Antibody recognition of the chemotaxis protein CheW

The binder covers a surface of CheW built mainly from strands, with loops and short helical turns at its edges. Hydrophobic side chains lie there among glutamates and lysines, and parts of the backbone are open to hydrogen bonding. This CheW comes from Mesoaciditogaceae, and the binder is an antibody Fv. All structures and outcomes described here are computed, and none has been measured.

Target sequence: MTVKAPEKPFEILGLIINDREYAVDIEMVELIVETPEIAKVPNSKDFLKGVMNLRGRIVPVVDTKKLTKSSGKESNPNSNIVITRIEDNEVGFLVDSVTEVMWVKPDEFDTTLKIDGSSYVKGVIMKGNRLLSFLDLAKIVKDEIDSNI

Starting binder: VH: DVQLQESGPSLVKPSQTLSLTCSVTGDSITIGYWSWIRKFPGNRLEYMGYVFYSGSTYYNPSLKSRISITRDTSKNQYYLDLNSVTTEDTATYYCANSSFEYWGQGTLVTVSA VL: DIVLTQSPATLSVTPGNSVSLSCRASQSIDWMLHWYQQKSHESPRLLIKFISDRLSGIPSRFSGSGSGTDFTLSINSVETEDFGMYFCQQSENKNPTFGGGTKLEIK

Co-folded model of the target and the binder:
């Protein structure tokens, strides 16, 4: 065995945003829902789609297309919101779809590959012939808190 | 605390369909894969398959087209249907989450005339 | 299918002694090997995931080792509560398989 990392396999949820594959740490995911009606918030940041009512709780919804700088298609009526909980904050992430759950081995994750322009991607997952950009949800939520949501 | 609980009949006649429900509390079944596993007399464990949030499934080829796994996200439940059962399907049936960290209590289903 | 072969089928041991249980895979499964304990009338209990990662609440006398195709569960100083069945399981692909089990019984 020439390489055996001390780090452990981790589990991800696969996502589609503008026909590109992304991944998030599944441990941060609380719930996935079909996109409900979202109420816009006047004078909010452009990546804040608005708020939704989740069983009586008001949850902010982040437009992931704005964060990834993807060329925008119109809203997908079959889109999903990935509800996360990070440090007692519930935040929804609007994505085009969810694909699968998979385990990622340490040698399948490369933090040295650069994804142009985004501080929210912390590496690339190489799974066979597939490349998935790994989103840093904790950083996105932290910036939302600091930006006066 | 994630908890899983199987429910359904304990006795099924040959050629009938075995139908089980797994009720999940403490976690959403929209997260990860939700599995059925069975244990035969003689301690052999067999993975049966899973269902994902989208409705996508995987089934063990050994069960051919007899198996159906479905889910109801509004009830936080998922289901097993095993068609055309024989006495060889007598086993304890478990539901489990994707990492197999959480298992139901198990339910013994006997297939007998 | 990936076949997991466990040996021995039965292992008789006096409490206080140490044992090793073997699991051999028919092809490389890299890190994707897990160990379970099942006592009579109970559900399987995950002990160790990914070869050597002991779950919270599992006594430190349990440890796992190995690589590729050959894996070992070690129980240091067996206690009376440790008797039962032990299974290995692989998750390298979408069709997880289990070994045939090792019965750990009192000598």
């Amino acid at each position: 065995m020439t390489v055996k990392a001390p780090e452990k396999p981790f589990e991800i949820l696969g996502l589609i945003i503008n026909d590109r594959e992304y991944a998030v740490d599944i441990e941060m995911v609380e719930l996935i829902v079909e996109t409900p009606e979202i109420a816009k918030v006047p004078n909010s940041k452009d990546f804040l789609k608005g708020v939704m009512n989740l069983r009586g709780r008001i949850v902010p919804v982040v437009d992931t297309k704005k964060l990834t700088k993807s060329s925008g298609k119109e809203s997908n009526p079959n889109s999903n919101i990935v509800i996360t909980r990070i440090e007692d904050n519930e935040v929804g992430f609007l994505v085009d779809s969810v694909t699968e759950v998979m385990w990622v081995k340490p040698d399948e994750f490369d933090t040295t590959l650069k994804i142009d322009g985004s501080s929210y991607v912390k590496g690339v997952i190489m799974k066979g012939n597939r490349l998935l950009s790994f989103l840093d949800l904790a950083k996105i939520v932290k910036d939302e808190i600091d930006s006066n949501i | 605390d994630v908890q899983l609980q199987e429910s359904g009949p304990s006795l099924v006649k040959p050629s009938q369909t075995l139908s089980l429900t797994c009720s999940v509390t403490g976690d959403s079944i929209t997260i990860g894969y939700w599995s059925w596993i069975r244990k035969f007399p003689g301690n052999r464990l067999e993975y049966m398959g899973y269902v994902f949030y989208s409705g996508s499934t995987y089934y063990n080829p050994s069960l051919k087209s007899r198996i159906s796994i479905t889910r109801d996200t509004s009830k936080n439940q998922y289901y097993l249907d095993l068609n055309s059962v024989t006495t060889e399907d007598t086993a304890t049936y478990y539901c489990a989450n994707s990492s197999f960290e959480y298992w139901g209590q198990g339910t013994l289903v006997t297939v007998s005339a | 299918d990936i076949v997991l072969t466990q040996s021995p089928a039965t292992l008789s041991v006096t409490p206080g002694n140490s044992v090793s249980l073997s699991c051999r895979a028919s092809q490389s499964i890299d890190w994707m090997l897990h160990w379970y304990q099942q006592k009579s009338h109970e559900s399987p209990r995950l002990l160790i995931k990914f070869i050597s990662d002991r779950l919270s609440g599992i006594p430190s006398r349990f440890s796992g080792s190995g690589s590729g195709t050959d894996f070992t569960l070690s129980i240091n100083s067996v206690e009376t509560e440790d008797f039962g069945m032990y299974f290995c399981q692989q998750s390298e692909n979408k069709n997880p398989t289990f070994g045939g089990g090792t019965k750990l019984e009192i000598k």

Heavy-chain residues carry the prefix H:, light-chain residues carry L:, and target residues have no prefix. Numbering runs sequentially along each chain and follows no antibody scheme.

In the starting complex, CDR-H1 lies along I26 and V29 to I32 and also reaches V101. CDR-H2 meets V98 to E100, together with I32, E34 and N80. The light chain covers K8, P9, W103 and K105. Each design is made from the working design, the best so far, and is compared with it. The starting binder is the first to hold that role.

Design 1. H:S56R is expected to be a much weaker binder. The serine, in CDR-H2, has no steady contact with the target, and the arginine variant yields no reliable bound structure. A long, positive side chain might seem suited to the neighborhood of E100, but the contacts do not explain the result. The serine stays.

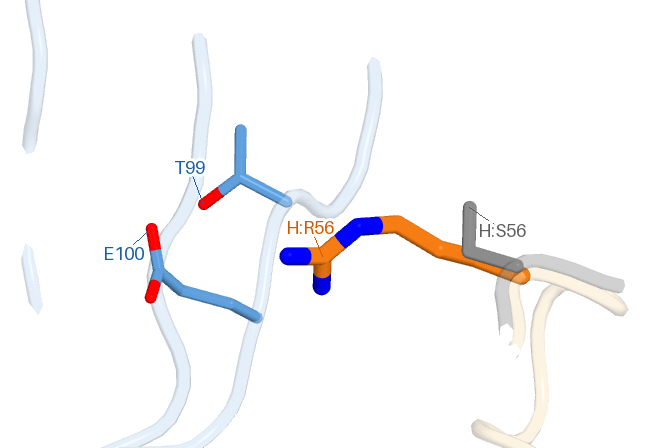
H:S56R, laid onto the earlier pose near T99 and E100, with the old side chain in gray, the new one in orange and target residues in blue. The close-ups each come from a single predicted structure, whose polar contacts are dashed; the text counts only contacts that most of the models share.

Design 2. With H:Y53A, predicted affinity falls sharply. This CDR-H2 tyrosine rests against I32 and V98 and hydrogen-bonds to N80 and the backbone of E34. Alanine has neither a ring to cover hydrophobic surface nor a hydroxyl to meet polar groups, which probably explains why the variant cannot be placed with confidence. The tyrosine is kept.

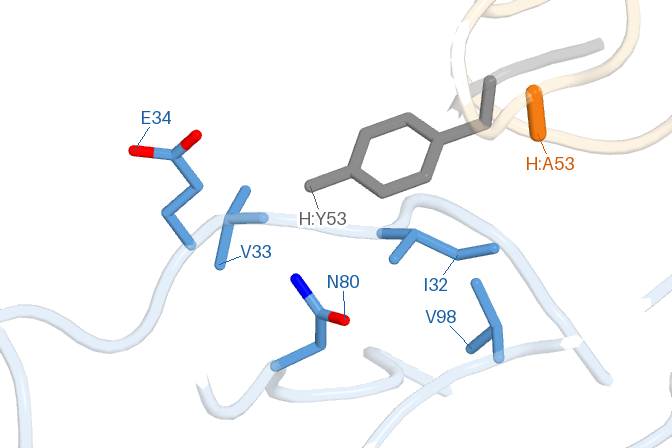
H:Y53A, laid onto the earlier pose beside I32, E34, N80 and V98.

Design 3. H:T30G brings a large fall in predicted affinity. The CDR-H1 threonine both lies against I32 and hydrogen-bonds to its backbone, a double role that suits a small side chain with a methyl and a hydroxyl. Glycine offers neither group and may also loosen the loop. No dependable pose emerges, and the mutation is dropped.

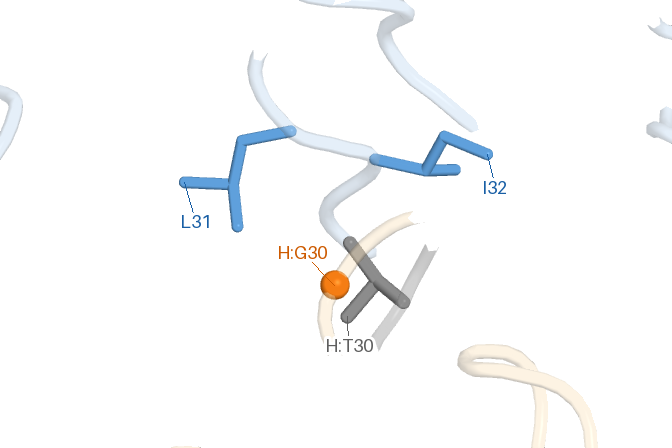
H:T30G beside L31 and I32.

Design 4. H:I31V is expected to be a much stronger binder. Isoleucine at this CDR-H1 position touches I26, V29, E30 and L31. Valine, one carbon smaller, keeps the hydrophobic partners and gives up only E30. The likely reading is that it fits the patch more comfortably without pressing on the charged glutamate. This becomes the working design.

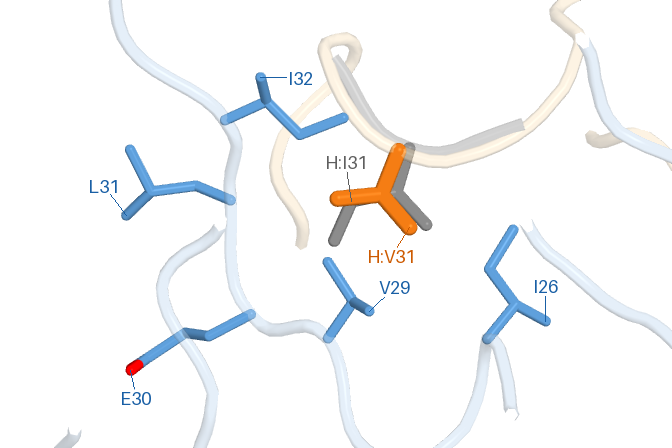
H:I31V among I26, V29, E30, L31 and I32.

Design 5. For L:D30G, predicted affinity falls steeply. The aspartate in CDR-L1 forms a salt bridge with K105, which glycine cannot make, and the variant has no well-defined position on the target. The lost charge pairing is a plausible cause, although extra loop flexibility could contribute. The aspartate remains.

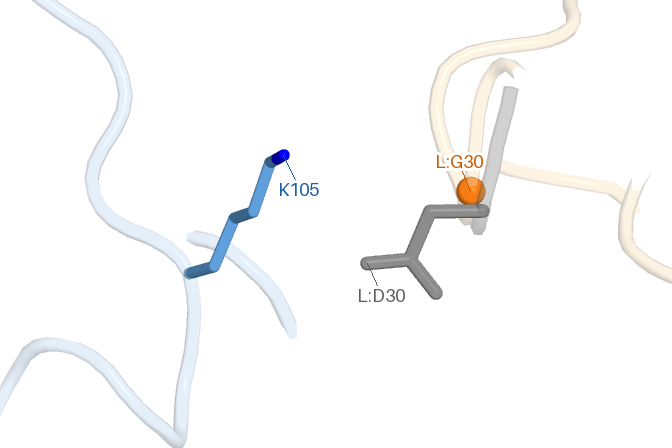
L:D30G next to K105.

Design 6. The pair H:F52L + L:D30G is expected to bind far more weakly. In the working design, the CDR-H2 phenylalanine spreads over L13 and V98 to V101. Leucine replaces that flat ring while the aspartate that pairs with K105 is again removed, and no trustworthy pose results. Since L:D30G is very damaging alone, this design says little about leucine. Neither mutation is kept.

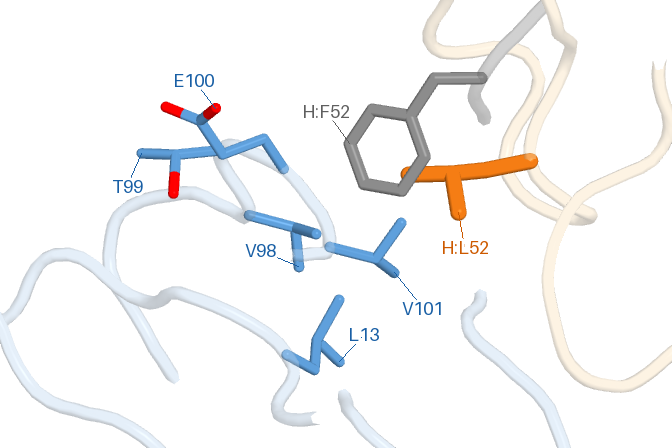
H:F52L beside L13, V98, T99, E100 and V101.

Design 7. Predicted affinity rises with H:S98H. The CDR-H3 serine only grazes E11, whereas histidine lies against it and forms a hydrogen bond. The imidazole ring has more reach and can donate a hydrogen bond to a carboxylate, which seems to outweigh the loss of packing between L:W31 and K8. H:S98H joins H:I31V in the working design.

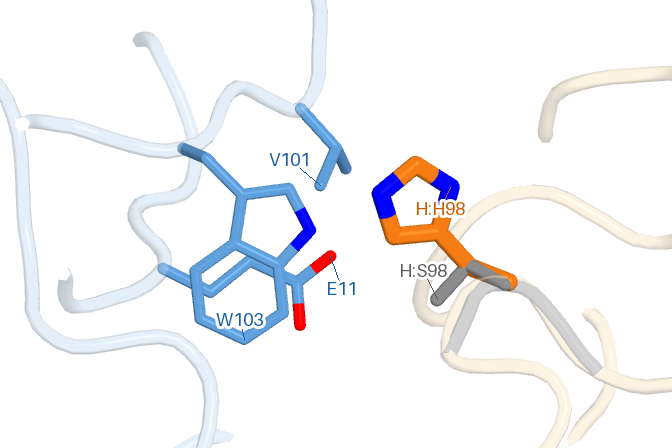
H:S98H with E11, V101 and W103.

Design 8. L:F50Y is expected to be a far weaker binder. The CDR-L2 phenylalanine sits against P9 and W103, both good partners for an aromatic ring. Tyrosine adds only a hydroxyl, yet the bound arrangement becomes uncertain. There may be no room or polar partner for that group, though no contact demonstrates this. Phenylalanine is retained.

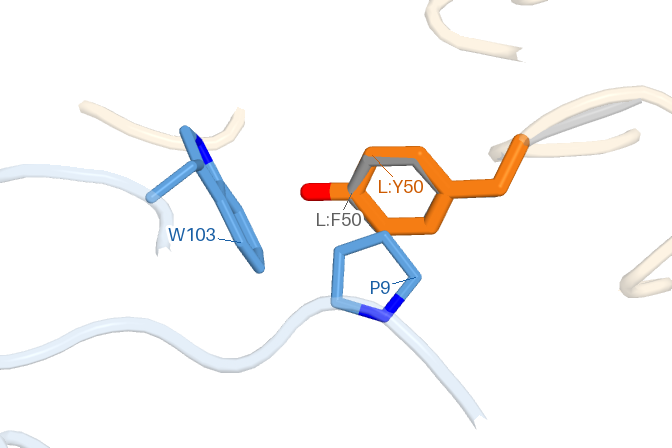
L:F50Y, laid onto the earlier pose beside P9 and W103.

Design 9. Under H:V31I + L:N93S, predicted affinity falls a long way. The restored isoleucine keeps I26, V29 and L31 and extends to E30 and I32, while L:M32 loses its packing on W103. Position L:93, in CDR-L3, has no lasting target contact as either asparagine or serine. The result agrees with the preference for valine in design 4, but the light-chain mutation may share responsibility. Touching more residues need not mean a better fit, and both mutations are discarded.

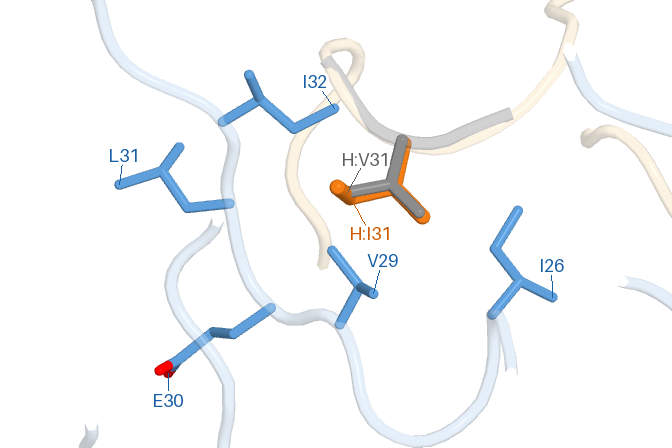
H:V31I among I26, V29, E30, L31 and I32.

Design 10. H:G32Y lowers predicted affinity greatly. The CDR-H1 glycine just brushes I26 and V101. Tyrosine makes a fuller contact with I26, but its neighbor H:Y33 loses its hydrogen bond to the backbone of V101. The added bulk probably disturbs the close approach of the loop, so the glycine stays.

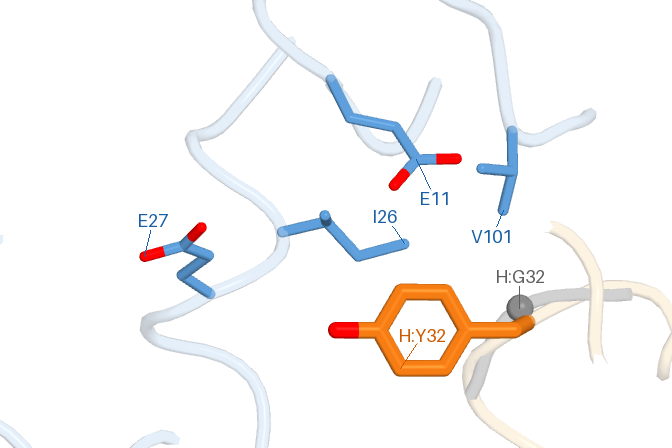
H:G32Y near E11, I26, E27 and V101.

Design 11. The H:V31A variant is expected to bind much more weakly. Valine nestles against I26, V29 and L31, whereas with alanine no convincing complex is obtained. A lone methyl group is probably too small to fill the patch. Together with design 4, this suggests a narrow size preference centered on valine, which is kept.

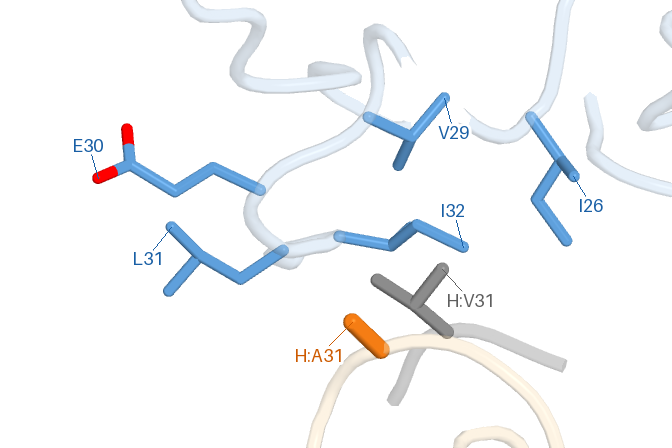
H:V31A facing I26, V29, E30, L31 and I32.

Design 12. H:S28D + H:S99Y produces a steep fall in predicted affinity. H:S28 in CDR-H1 rests on L31, and H:S99 in CDR-H3 makes no consistent target contact. The variant's pose is unresolved. Aspartate could be unwelcome beside hydrophobic L31 and acidic E30, or tyrosine could crowd CDR-H3, but the effects cannot be separated. Both serines remain.

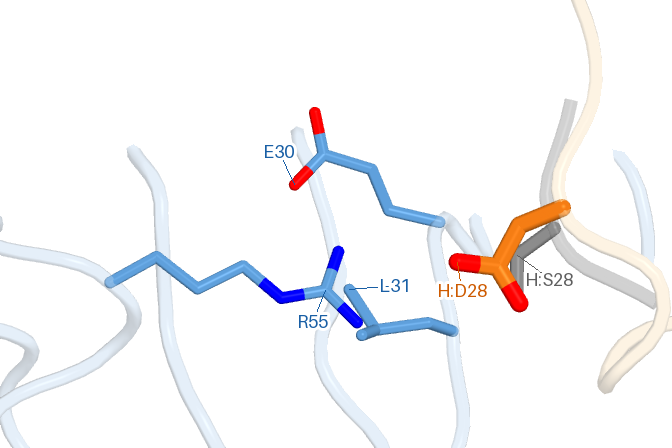
H:S28D near E30, L31 and R55.

Design 13. H:S56R + L:L33F is expected to be a stronger binder. Where serine had no stable contact, arginine hydrogen-bonds to the backbone of T99. Position L:33 in CDR-L1 makes no steady target contact before or after, yet its loop engages more closely: L:D30 gains a backbone hydrogen bond to K105, and L:W31 regains K8. L:D30 also comes near the like-charged D107. The phenylalanine may reshape the loop indirectly. Arginine alone fared badly in design 1, before H:I31V and H:S98H were present, so its effect appears to depend on context, and neither mutation can take sole credit. Both enter the working design.

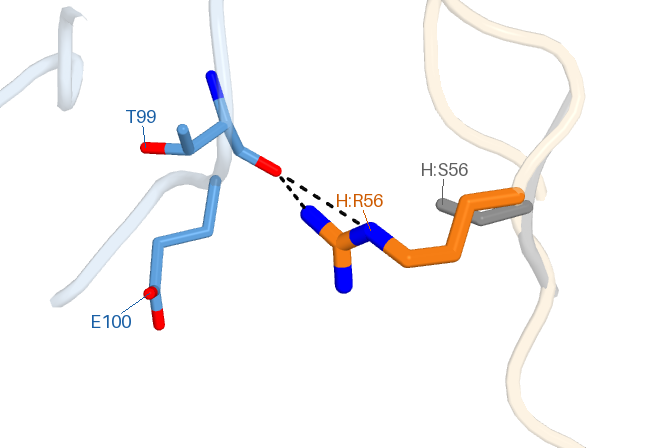
H:S56R beside T99 and E100.

Design 14. Predicted affinity falls with H:Y33V + L:D30E. The CDR-H1 tyrosine lies on E100 and V101 and hydrogen-bonds to the V101 backbone, whereas valine scarcely reaches V101. Glutamate at L:30 preserves the salt bridge to K105 and stays close to D107, but loses the packing and backbone hydrogen bond with K105. L:M32 also loses contact with that lysine. Either the shortened heavy-chain residue or the lengthened acid could be responsible, and neither is adopted.

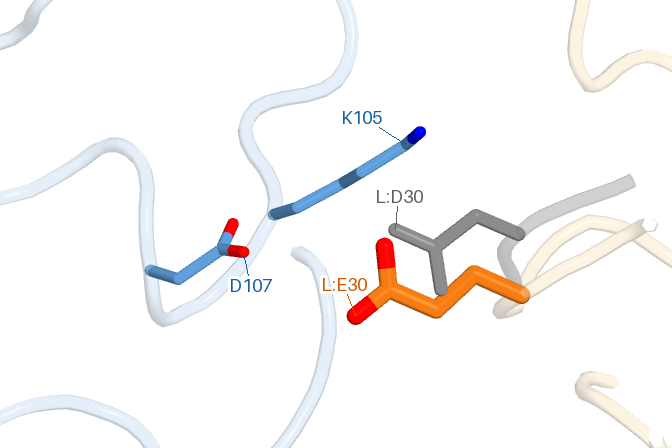
L:D30E with K105 and D107.

Design 15. On its own, H:F52L is expected to be a weaker binder. Phenylalanine spans L13, V98, T99, E100 and V101, but leucine retains only E100. The hydrogen bonds from H:Y33 to V101 and from H:R56 to T99 disappear, as does the packing of L:D30 on K105. The broad ring thus appears both to cover the strand and to hold other residues in position. It stays in place.

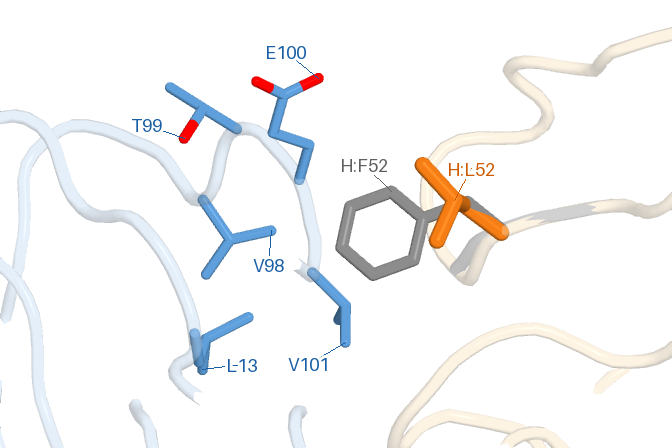
H:F52L against L13, V98, T99, E100 and V101.

Design 16. With H:Y33F + L:F50I, predicted affinity falls markedly. Phenylalanine at H:33 still touches V101 but loses E100 and the hydrogen bond to the V101 backbone, as might follow from removing the hydroxyl. Isoleucine at L:50 keeps both P9 and W103, though a branched side chain may fit them less well than a ring. At K105, the backbone hydrogen bond from L:D30 and the packing of L:M32 are lost. The large fall cannot be assigned to either mutation alone, and both are set aside.

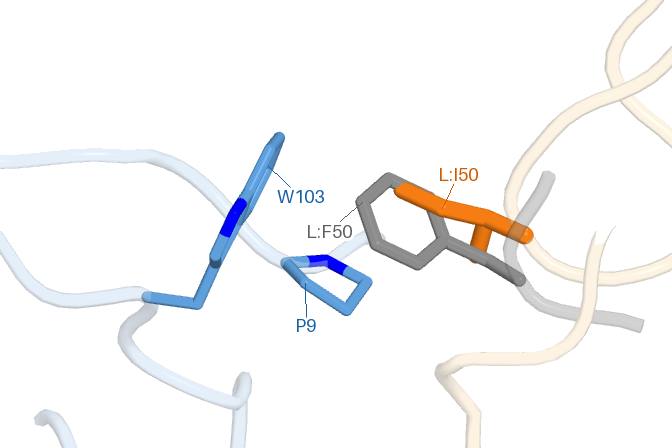
L:F50I beside P9 and W103.

The best design overall is design 13, which carries H:I31V + H:S56R + H:S98H + L:L33F. Its interface is modelled with confidence, and it is expected to be a much stronger binder than the starting Fv.

Final binder: VH: DVQLQESGPSLVKPSQTLSLTCSVTGDSITVGYWSWIRKFPGNRLEYMGYVFYSGRTYYNPSLKSRISITRDTSKNQYYLDLNSVTTEDTATYYCANHSFEYWGQGTLVTVSA VL: DIVLTQSPATLSVTPGNSVSLSCRASQSIDWMFHWYQQKSHESPRLLIKFISDRLSGIPSRFSGSGSGTDFTLSINSVETEDFGMYFCQQSENKNPTFGGGTKLEIK

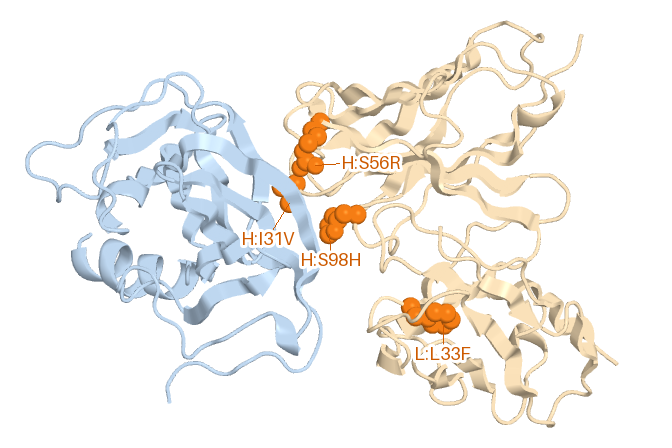
The final complex, with CheW in pale blue, the binder in pale orange and the side chains that differ from the start as orange spheres.

On this target, the predictions favor closely fitted hydrophobic groups flanked by hydrogen bonds to the target backbone. The patch of I26, V29 and L31 is best served by valine at H:31, between threonine at H:30, which engages I32, and glycine at H:32. Aromatic residues carry the neighboring surface: phenylalanine at H:52 over L13 and V98 to V101, tyrosine at H:53 reaching E34 and N80, and tyrosine at H:33 bonding to V101, although H:33 was varied only in pairs. Histidine at H:98 suits E11. Arginine at H:56 is favored only in the later background and together with L:L33F.

In the light chain, the predictions favor phenylalanine at L:50 against P9 and W103, and aspartate at L:30 opposite K105. The salt bridges from L:D53 to K8 and from L:E92 to K105, and the packing of L:W31 and L:M32, complete the modelled interface but were not tested directly. The changes to avoid are those that strip side chains from H:30, H:53 or L:30, move H:31 away from the size of valine, put bulk at H:32, remove the ring at H:52 or add a hydroxyl at L:50.